# Edits to a 75-Residue Minibinder for an ASPIC/UnbV Domain-Containing Protein

Our target is an ASPIC/UnbV domain-containing protein from an Acidobacteriota bacterium.

Target sequence: MNGPAYLLRNDGGNADHWMEIKTVGRESNRDGIGARVEVRTGAERQIDEVRSGGSYLSQNDLRLHFGLGSHVMVDEVTLRWPSGRVDRLRKVPANRLIIVEEGKGLVRAQP

Starting binder sequence: DEVEFDFSPIIDAFLLVYERVKKAPNPEKAVNLVFEVANEKHGLPDSEPMREIAYEYYDNFLEVVEEEKKEREAQ

Predicted complex (target, then binder):
């Protein structure tokens, strides 16, 4: 099967590619709660914020998920941390979880 | 703007030596060529994390090249 179970049989082809982003704060809180993350693919931009839940949290619960449609790479990721720091990544391959540490950039990528 | 990870040198290298990458006998030779060019033109050091990214781009390099060309034309 070519992705999440049976969802990839959608004839529209939308959301075939994806990226998940996990933040690790340093000057900001350790989980990066409050970080605003912008993902650009071509002319499209998506913005999300790392939020604490209201109940049980795990590392998987704090990941941001972005659908990229047919794009095989993200042209730019901009992270605006609660500390005020801005970090940027450019030309990141799609279809992976990336772990971004404040002040260090990309520290891990997992398909 | 303290830390920046920019994989554009890898993409640019793929574009510059696209025809040679197509003829490479295996992925390792292709990626070696890409890093030679990326280092020469952009100063990108050859490291295992960067190689992992280059291999990901190699798997889909026709699509990567076409997408990058479209992005450059839009700018």
């Amino acid at each position: 099967m070519n992705g999440p179970a049976y969802l990839l049989r959608n004839d529209g082809g939308n959301a075939d590619h994806w990226m998940e982003i996990k933040t690790v704060g340093r000057e900001s809180n350790r989980d990066g709660i409050g970080a605003r993350v912008e993902v650009r693919t071509g002319a499209e931009r998506q913005i999300d914020e790392v939020r604490s839940g209201g109940s049980y949290l795990s590392q998987n619960d704090l990941r941001l998920h972005f659908g990229l449609g047919s794009h095989v790479m993200v042209d730019e990721v901009t992270l605006r941390w609660p500390s005020g720091r801005v970090d940027r990544l450019r030309k990141v391959p799609a279809n992976r979880l990336i772990i971004v540490e404040e002040g260090k950039g990309l520290v891990r990528a997992q398909p | 703007d303290e830390v920046e990870f920019d994989f554009s040198p890898i993409i640019d290298a793929f574009l510059l030596v696209y025809e040679r990458v197509k003829k490479a006998p295996n992925p390792e030779k292709a990626v070696n060529l890409v890093f030679e060019v990326a280092n020469e033109k952009h100063g990108l050091p050859d490291s295992e994390p960067m190689r992992e990214i280059a291999y990901e781009y190699y798997d889909n390099f026709l699509e990567v090249v076409e997408e990058e060309k479209k992005e450059r034309e839009a700018q």

Every structure you will hear about was modelled, and whether an edit raised, lowered or preserved binding was also judged by computation, not at the bench.

## Aspartate 6 to proline, phenylalanine 7 to histidine, tyrosine 57 to leucine

The first candidate carried three edits to the starting design: aspartate 6 to proline in the first strand, phenylalanine 7 to histidine where helix 1 begins, and tyrosine 57 to leucine in helix 3. Its predicted affinity was far lower, so the starting design stayed in place. There, the binder's Asp6 lay against the target's Arg90. Phe7 paired with Arg90 through its backbone and rested on Lys91 and Val92, while Tyr57 covered Met73 and Pro93 and its side chain hydrogen-bonded to the backbone of Lys91. For the edited version, the model found no placement it could trust. Histidine is more polar than phenylalanine, which may have suited the spot near Val92 poorly, but the three edits were never separated.

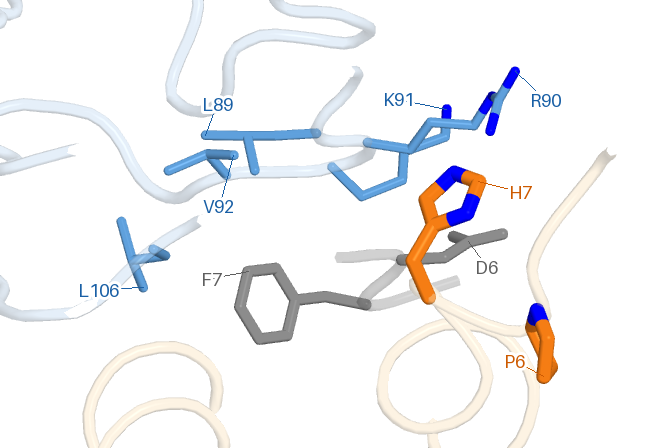
Close-up of phenylalanine 7 to histidine and aspartate 6 to proline, laid onto the earlier design's pose, with the old side chains gray, the new ones orange, and target residues including Arg90, Lys91 and Val92 blue. The close-ups each come from a single predicted structure, whose polar contacts are dashed; the text follows the consensus of the predictions, so the two can differ.

## Valine 3 to asparagine, glutamate 67 to alanine

Next came valine 3 to asparagine in strand 1, together with glutamate 67 to alanine in helix 3. This candidate was less likely to bind, by the model, and was set aside. Asn3 kept the backbone pairing with the target's Arg88, added another with Val86, and gained a hydrogen bond to Asp87, though it gave up Val3's packing on Gly103. At position 67 the change was starker. Glu67 had hydrogen-bonded to His71 and to the backbone of Val72, and had packed on His71 and Met73; Ala67 only grazed Val72. The loss of that polar side chain probably mattered, but the pair was tested together.

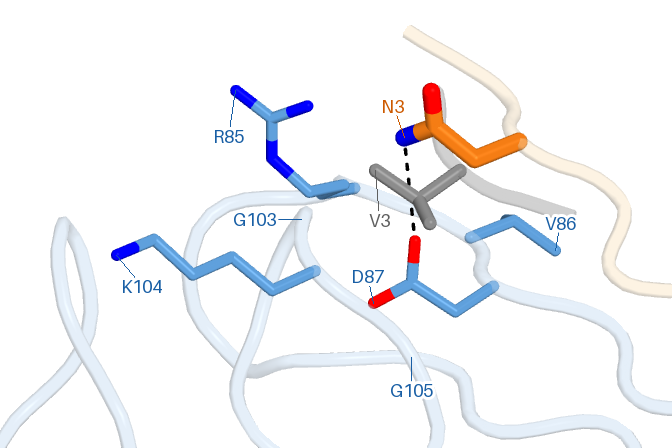
Close-up of valine 3 to asparagine, with the target's Val86, Asp87, Gly103 and Lys104 among the residues drawn.

## Glutamate 63 to valine

Now a single edit, glutamate 63 to valine in helix 3. The calculation disfavored it, and the best design so far was still the starting one. Glu63 had rested against the target's Val72. With Val63, no dependable pose emerged, so there were no new contacts to compare. One might have expected a greasy side chain to do well beside a valine, and the contacts do not explain why it didn't.

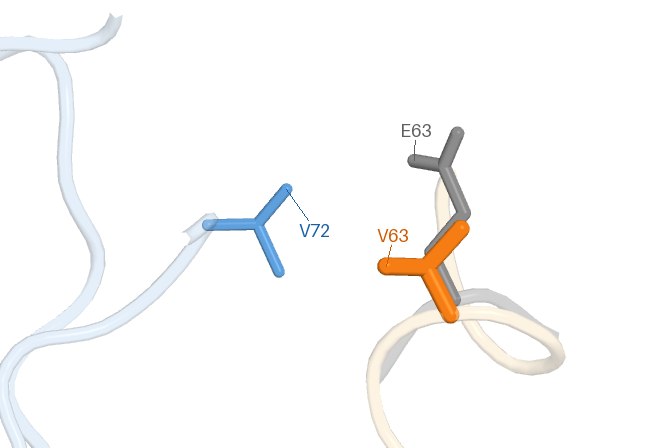
Close-up of glutamate 63 to valine, with the target's Val72.

## Valine 3 to methionine

Back in strand 1, this candidate had valine 3 to methionine and nothing else. Predicted affinity was essentially unchanged, so the edit was not carried forward. Met3 held the backbone pairing with Arg88, added backbone hydrogen bonds to Val86 and Asp87, and spread its longer side chain over Asp87, Gly103 and Lys104. That was more contact than Val3 had made, yet the prediction did not move. A plausible reading is that extra greasy surface earns little beside charged residues such as Asp87 and Lys104.

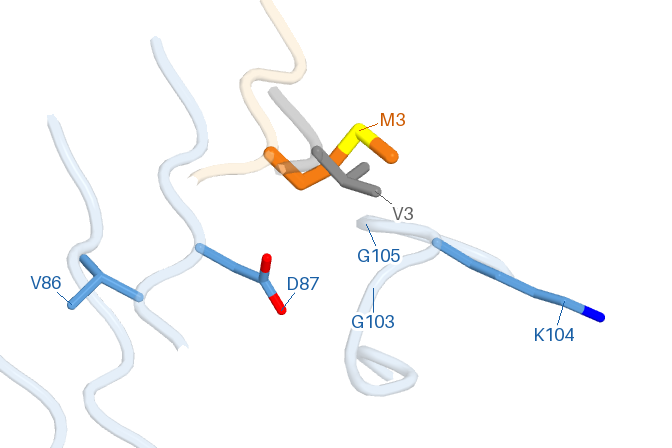
Close-up of valine 3 to methionine, with the target's Val86, Asp87, Gly103, Lys104 and Gly105.

## Glutamate 2 to tyrosine, glutamate 56 to tryptophan, glutamate 71 to asparagine

Here three glutamates changed at once: glutamate 2 to tyrosine in the leading loop, and glutamate 56 to tryptophan and glutamate 71 to asparagine in helix 3. Predicted affinity came out lower, and the starting design held its place. Glu2 had made only glancing contact with Arg85, Val86 and Asp87. Glu56 had formed a salt bridge with the target's Arg96 and packed on Pro93, and Glu71 had formed one with Arg40. The new version had no reliable pose. Neither tryptophan nor asparagine carries a negative charge, so losing those two charge pairs may have contributed.

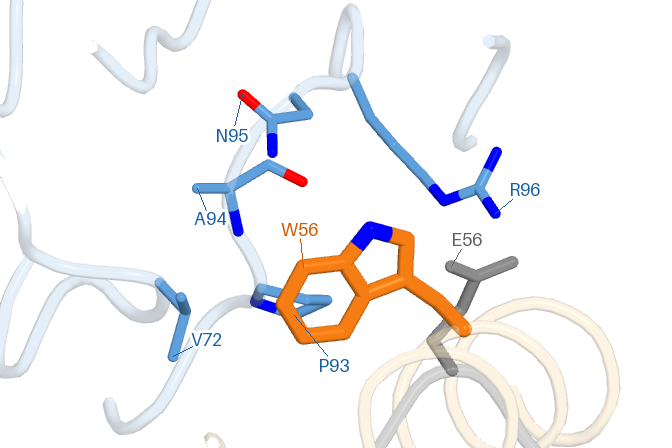
Close-up of glutamate 56 to tryptophan, with the target's Val72, Pro93, Ala94, Asn95 and Arg96.

## Isoleucine 53 to glutamate, glutamate 56 to arginine

Helix 3 again, with isoleucine 53 to glutamate and glutamate 56 to arginine. The calculation strongly disfavored this pair, and neither edit was kept. Ile53 had packed on the target's Pro93, and Glu56 had bridged to Arg96. Once more the model offered no convincing arrangement for the edited binder. Arginine at 56 would put a positive charge where a negative one had met Arg96, and that repulsion is a likely part of the trouble, though the edit at 53 may share the blame.

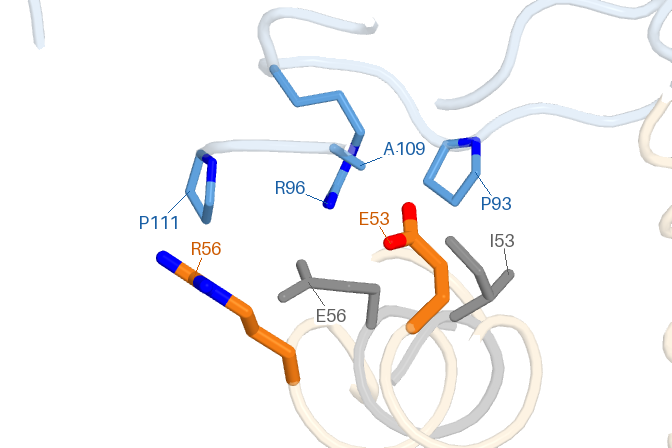
Close-up of glutamate 56 to arginine and isoleucine 53 to glutamate, laid onto the earlier design's pose, with the target's Pro93, Arg96, Ala109 and Pro111.

## Glutamate 2 to glutamine, phenylalanine 5 to aspartate, aspartate 6 to glutamate

This candidate reworked the front of the binder: glutamate 2 to glutamine, phenylalanine 5 to aspartate and aspartate 6 to glutamate. It was far less likely to bind, by the model, and the starting design remained the reference. Phe5 had paired through its backbone with Arg88 and Arg90 while its ring covered the target's Leu89, Gly105 and Leu106. Asp6 had packed on Arg90, and Glu2 had hardly touched anything. None of the new residues could be placed with confidence. A small charged side chain is a poor replacement for a ring between two leucines, which may account for much of the drop.

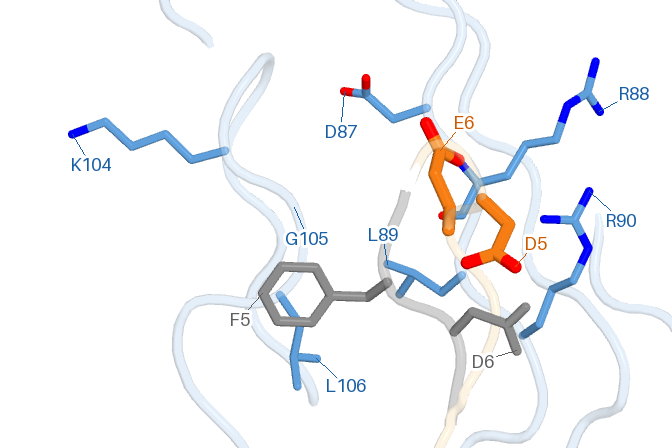
Close-up of phenylalanine 5 to aspartate and aspartate 6 to glutamate, laid onto the earlier design's pose, with target residues including Arg88, Leu89, Arg90 and Leu106.

## Valine 3 to glutamine, asparagine 60 to proline

Next, valine 3 to glutamine in strand 1 was joined by asparagine 60 to proline in helix 3. Predicted affinity was far higher, and this became the best design so far, with both edits carried forward. Gln3 kept the backbone pairing with Arg88 and packed on Gly103 and Lys104. Asn60 had made no steady contact, whereas Pro60 lay against Arg96. Elsewhere, Phe7 reached Pro93, Ile53 moved from Pro93 to Leu106, and the backbone of Glu56 hydrogen-bonded to Arg96. Glutamine, being polar, may sit more comfortably beside Lys104 than valine did, but the pair cannot be split from this result.

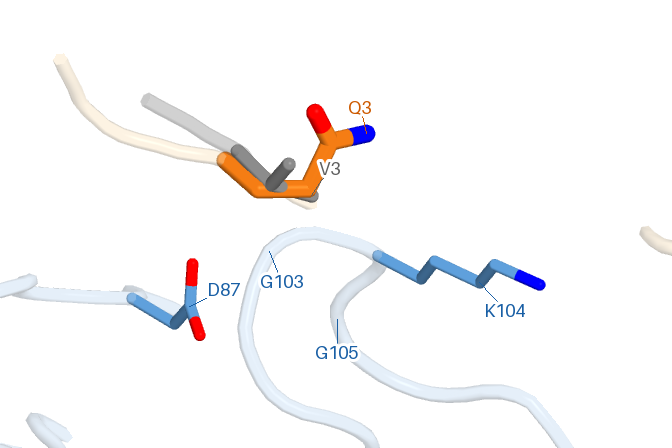
Close-up of valine 3 to glutamine, with the target's Asp87, Gly103, Lys104 and Gly105.

## Glutamate 56 to aspartate

From that new reference, glutamate 56 to aspartate was tried alone. The model saw no real difference in binding, and Glu56 was retained. Asp56 kept the backbone hydrogen bond to Arg96 and the packing on Ala109, and formed a salt bridge with the target's Arg108. Away from the edit, Glu63 lost a hydrogen bond to His17. Both side chains are acids, which probably explains why either was acceptable near these arginines.

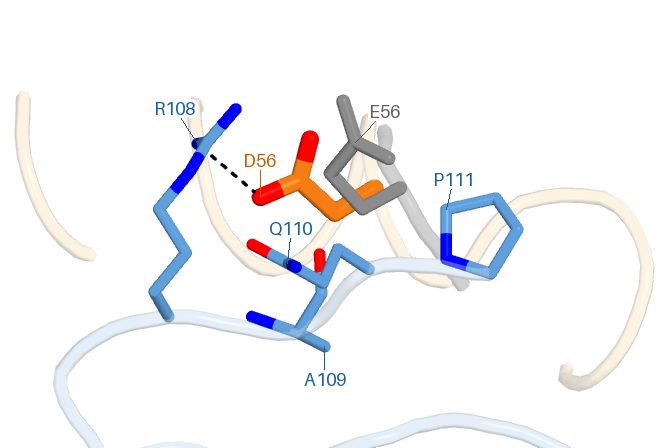
Close-up of glutamate 56 to aspartate, with the target's Arg108, Ala109, Gln110 and Pro111.

## Aspartate 1 to glycine, tyrosine 57 to leucine, aspartate 59 to proline

Three edits came next: aspartate 1 to glycine at the tip, then tyrosine 57 to leucine and aspartate 59 to proline in helix 3. Predicted affinity stayed level, so none was adopted. Gly1 gained a backbone pairing with Val86. Tyr57 had spanned Val92, Pro93, Arg96, Ile98 and Ala109, with its side chain hydrogen-bonded to the backbone of Pro93; Leu57 kept only Pro93, Arg96 and Ala109. Pro59 scarcely met Arg96, where Asp59 had touched nothing steadily. Leucine is smaller and cannot hydrogen-bond through its side chain, yet that loss did not show in the total, perhaps because small gains elsewhere offset it.

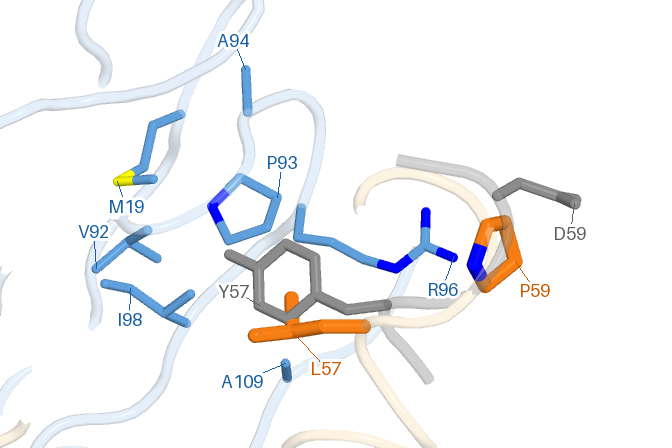
Close-up of tyrosine 57 to leucine and aspartate 59 to proline, with target residues including Val92, Pro93, Arg96, Ile98 and Ala109.

## Phenylalanine 5 to methionine

One edit this time, phenylalanine 5 to methionine in the middle of strand 1. The calculation strongly favored it, and Met5 joined the best design so far. It preserved both backbone pairings, with Arg88 and Arg90, and packed on Leu89, Gly105 and Leu106, much as Phe5 had. Around it, Asp1 gained contact with Arg85 and a backbone pairing with Val86, and Ile11 returned to Lys91, while Phe7 left Pro93. Methionine is greasy and flexible, so it may have fitted between the leucines more easily than a rigid ring. The contacts alone do not explain so large a gain.

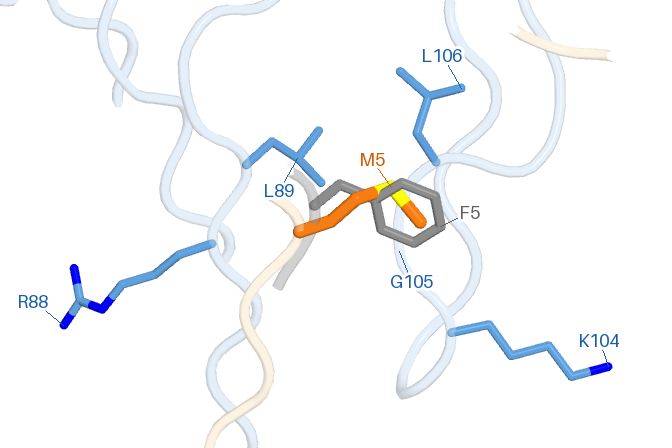
Close-up of phenylalanine 5 to methionine, with the target's Arg88, Leu89, Lys104, Gly105 and Leu106.

## Serine 8 to glutamate

In helix 1, serine 8 to glutamate was tested by itself. Predicted affinity was no different to speak of, and Ser8 stayed. Ser8 had only brushed the target's Lys91, and Glu8 only brushed Arg90 and Lys91. An acid near two basic residues sounds promising, but with no firm contact the charge probably had little to work on.

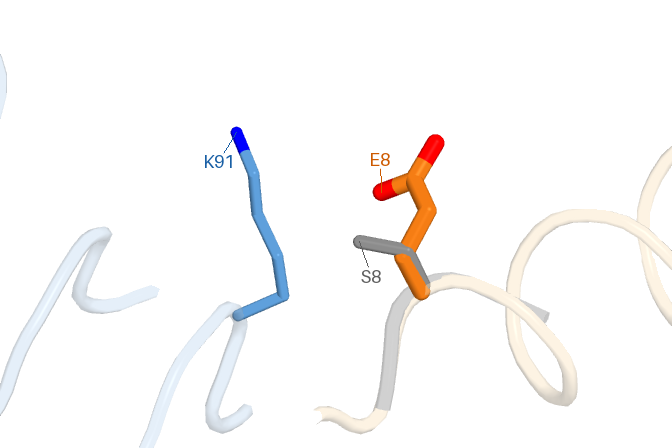
Close-up of serine 8 to glutamate, with the target's Lys91.

## Glutamate 63 to leucine

Position 63 returned with glutamate 63 to leucine as the only edit. This candidate was disfavored by the calculation, and Glu63 was kept. Leu63 packed on the target's Val72, just as Glu63 had. The one listed loss was remote, Asp1's contact with Arg85. So the local contacts looked the same and the prediction still fell; they do not tell us why.

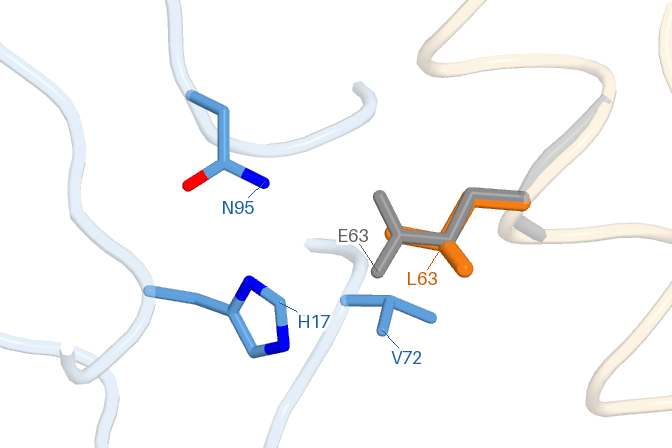
Close-up of glutamate 63 to leucine, with the target's His17, Val72 and Asn95.

## Methionine 5 to aspartate, glutamate 63 to tryptophan

This candidate paired methionine 5 to aspartate with glutamate 63 to tryptophan. It was less likely to bind, by the model, and both positions kept their earlier residues. Asp5 held the backbone pairings with Arg88 and Arg90 and packed on Leu89. Its side chain hydrogen-bonded to the backbone of Leu106, but the packing on Gly105 and Leu106 was gone. Trp63 left Val72 for Asn95. Swapping a greasy side chain for a charged one beside leucines probably cost something, although tryptophan 63 may have hurt too.

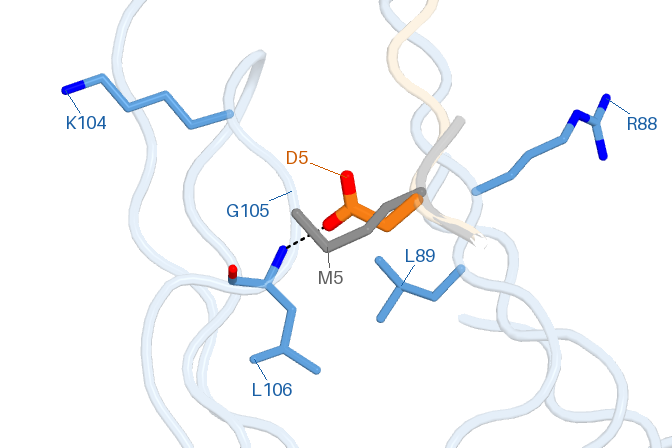
Close-up of methionine 5 to aspartate, with the target's Arg88, Leu89, Lys104, Gly105 and Leu106.

## Aspartate 1 to leucine, glutamate 2 to valine, phenylalanine 7 to asparagine

Three edits near the front followed: aspartate 1 to leucine, glutamate 2 to valine and phenylalanine 7 to asparagine. Predicted affinity was much lower, and all three were dropped. In the best design so far, Asp1 formed a salt bridge with Arg85 and Glu2 formed one with Arg88, while Phe7 covered Lys91, Val92 and Leu106. The edited binder had no trustworthy pose. Asparagine is small and polar, so it could hardly replace the phenylalanine's greasy cover, but the lost acids may have counted as well.

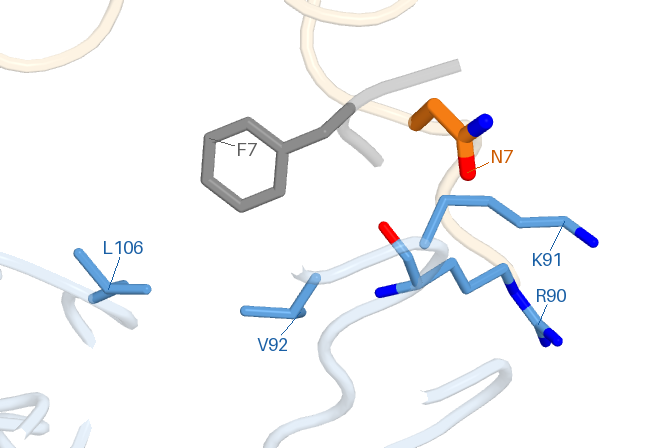
Close-up of phenylalanine 7 to asparagine, laid onto the earlier design's pose, with the target's Arg90, Lys91, Val92 and Leu106.

## Glutamate 4 to aspartate, phenylalanine 7 to alanine, glutamate 56 to serine

Here glutamate 4 to aspartate, phenylalanine 7 to alanine and glutamate 56 to serine were combined. The calculation strongly disfavored the result, and nothing was carried over. Glu4 had bridged to Arg90. Phe7 had covered Lys91, Val92 and Leu106, and Glu56 had bridged to Arg108, with its side chain also hydrogen-bonded to the backbone of Ala109. No settled pose came back. Alanine removes most of the phenylalanine's bulk and serine removes a charge, so either could have contributed.

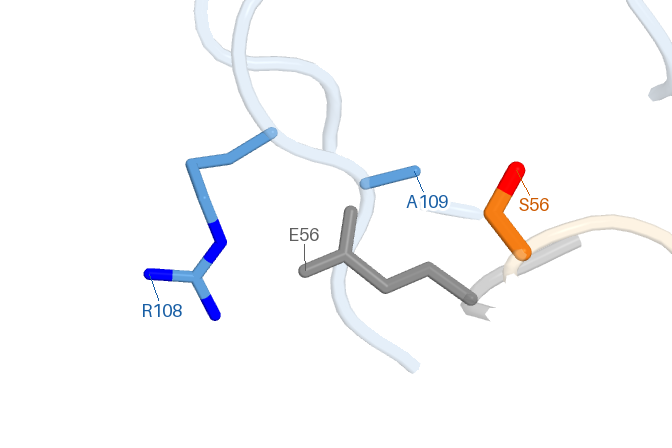
Close-up of glutamate 56 to serine, laid onto the earlier design's pose, with the target's Arg108 and Ala109.

## Glutamate 2 to glycine, proline 27 to lysine, tyrosine 57 to leucine

This candidate combined glutamate 2 to glycine in the loop, proline 27 to lysine in helix 2 and tyrosine 57 to leucine in helix 3. Predicted affinity was higher, and all three edits entered the best design so far. Gly2 gave up the salt bridge with Arg88 and merely skimmed Arg85, Val86 and Asp87. Residue 27 had no steady contact before or after. Leu57 packed on Arg96 and Ala109, losing Tyr57's contacts with Val92, Pro93 and Ile98 and its hydrogen bond to the backbone of Pro93. Gln3 gained a backbone hydrogen bond to Asp87. On paper the interface shrank, so the contacts do not account for the gain.

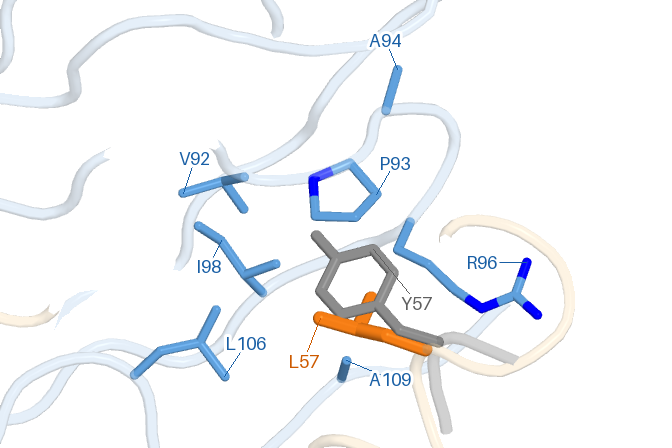
Close-up of tyrosine 57 to leucine, with target residues including Val92, Pro93, Arg96, Ile98 and Ala109.

## The overall best design

That candidate finished as the best overall, with predicted affinity far higher than the starting design's. It carried six edits: Gly2, Gln3, Met5, Lys27, Leu57 and Pro60.

Final binder sequence: DGQEMDFSPIIDAFLLVYERVKKAPNKEKAVNLVFEVANEKHGLPDSEPMREIAYELYDPFLEVVEEEKKEREAQ

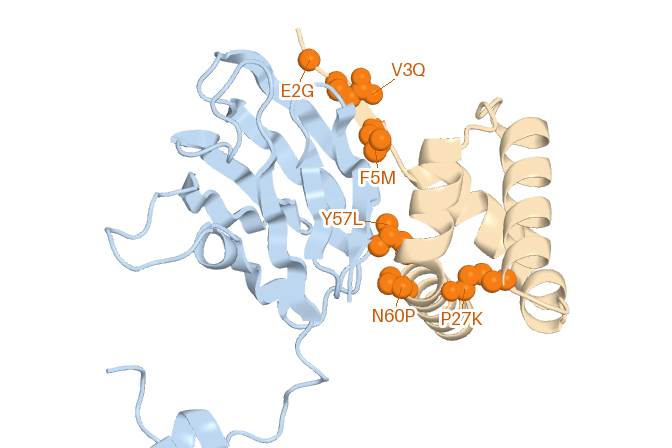
The whole final complex, target pale blue and binder pale orange, with the side chains that differ from the start shown as orange spheres.

## What this target wants from a binder

The predictions favored a binder that laid its first strand along the target's Arg88 and Arg90 and set helix 3 against the stretch around Pro93, Arg96 and Ala109. Position 5 wanted a greasy side chain between Leu89 and Leu106. Methionine beat phenylalanine in a clean test, while both candidates with aspartate there fell, each with other edits aboard. Position 7 appeared to want phenylalanine's bulk: histidine, asparagine and alanine all appeared in candidates that fell badly, though never alone.

Position 56 favored an acid near Arg96 and Arg108. Glutamate and aspartate were equivalent, whereas tryptophan, arginine and serine came only in losing combinations. Position 63 favored glutamate, since valine and leucine each lost ground alone, for reasons the contacts leave open.

Elsewhere the lessons are softer. Position 3 accepted valine or methionine equally, and glutamine did well alongside proline 60. Leucine 57 appeared in falling, level and rising candidates, so its own effect is unknown. Isoleucine 53 and glutamate 67 are sensible to keep, but their replacements were tested only in company.

The target's face is rich in arginine and lysine, yet the predictions did not reward acids everywhere: glutamate 8 changed nothing, and the best design gave up glutamate 2. What they favor is an acid at 56, greasy side chains at 5 and 7, and caution about putting charge into the greasy spots or positive charge beside Arg96.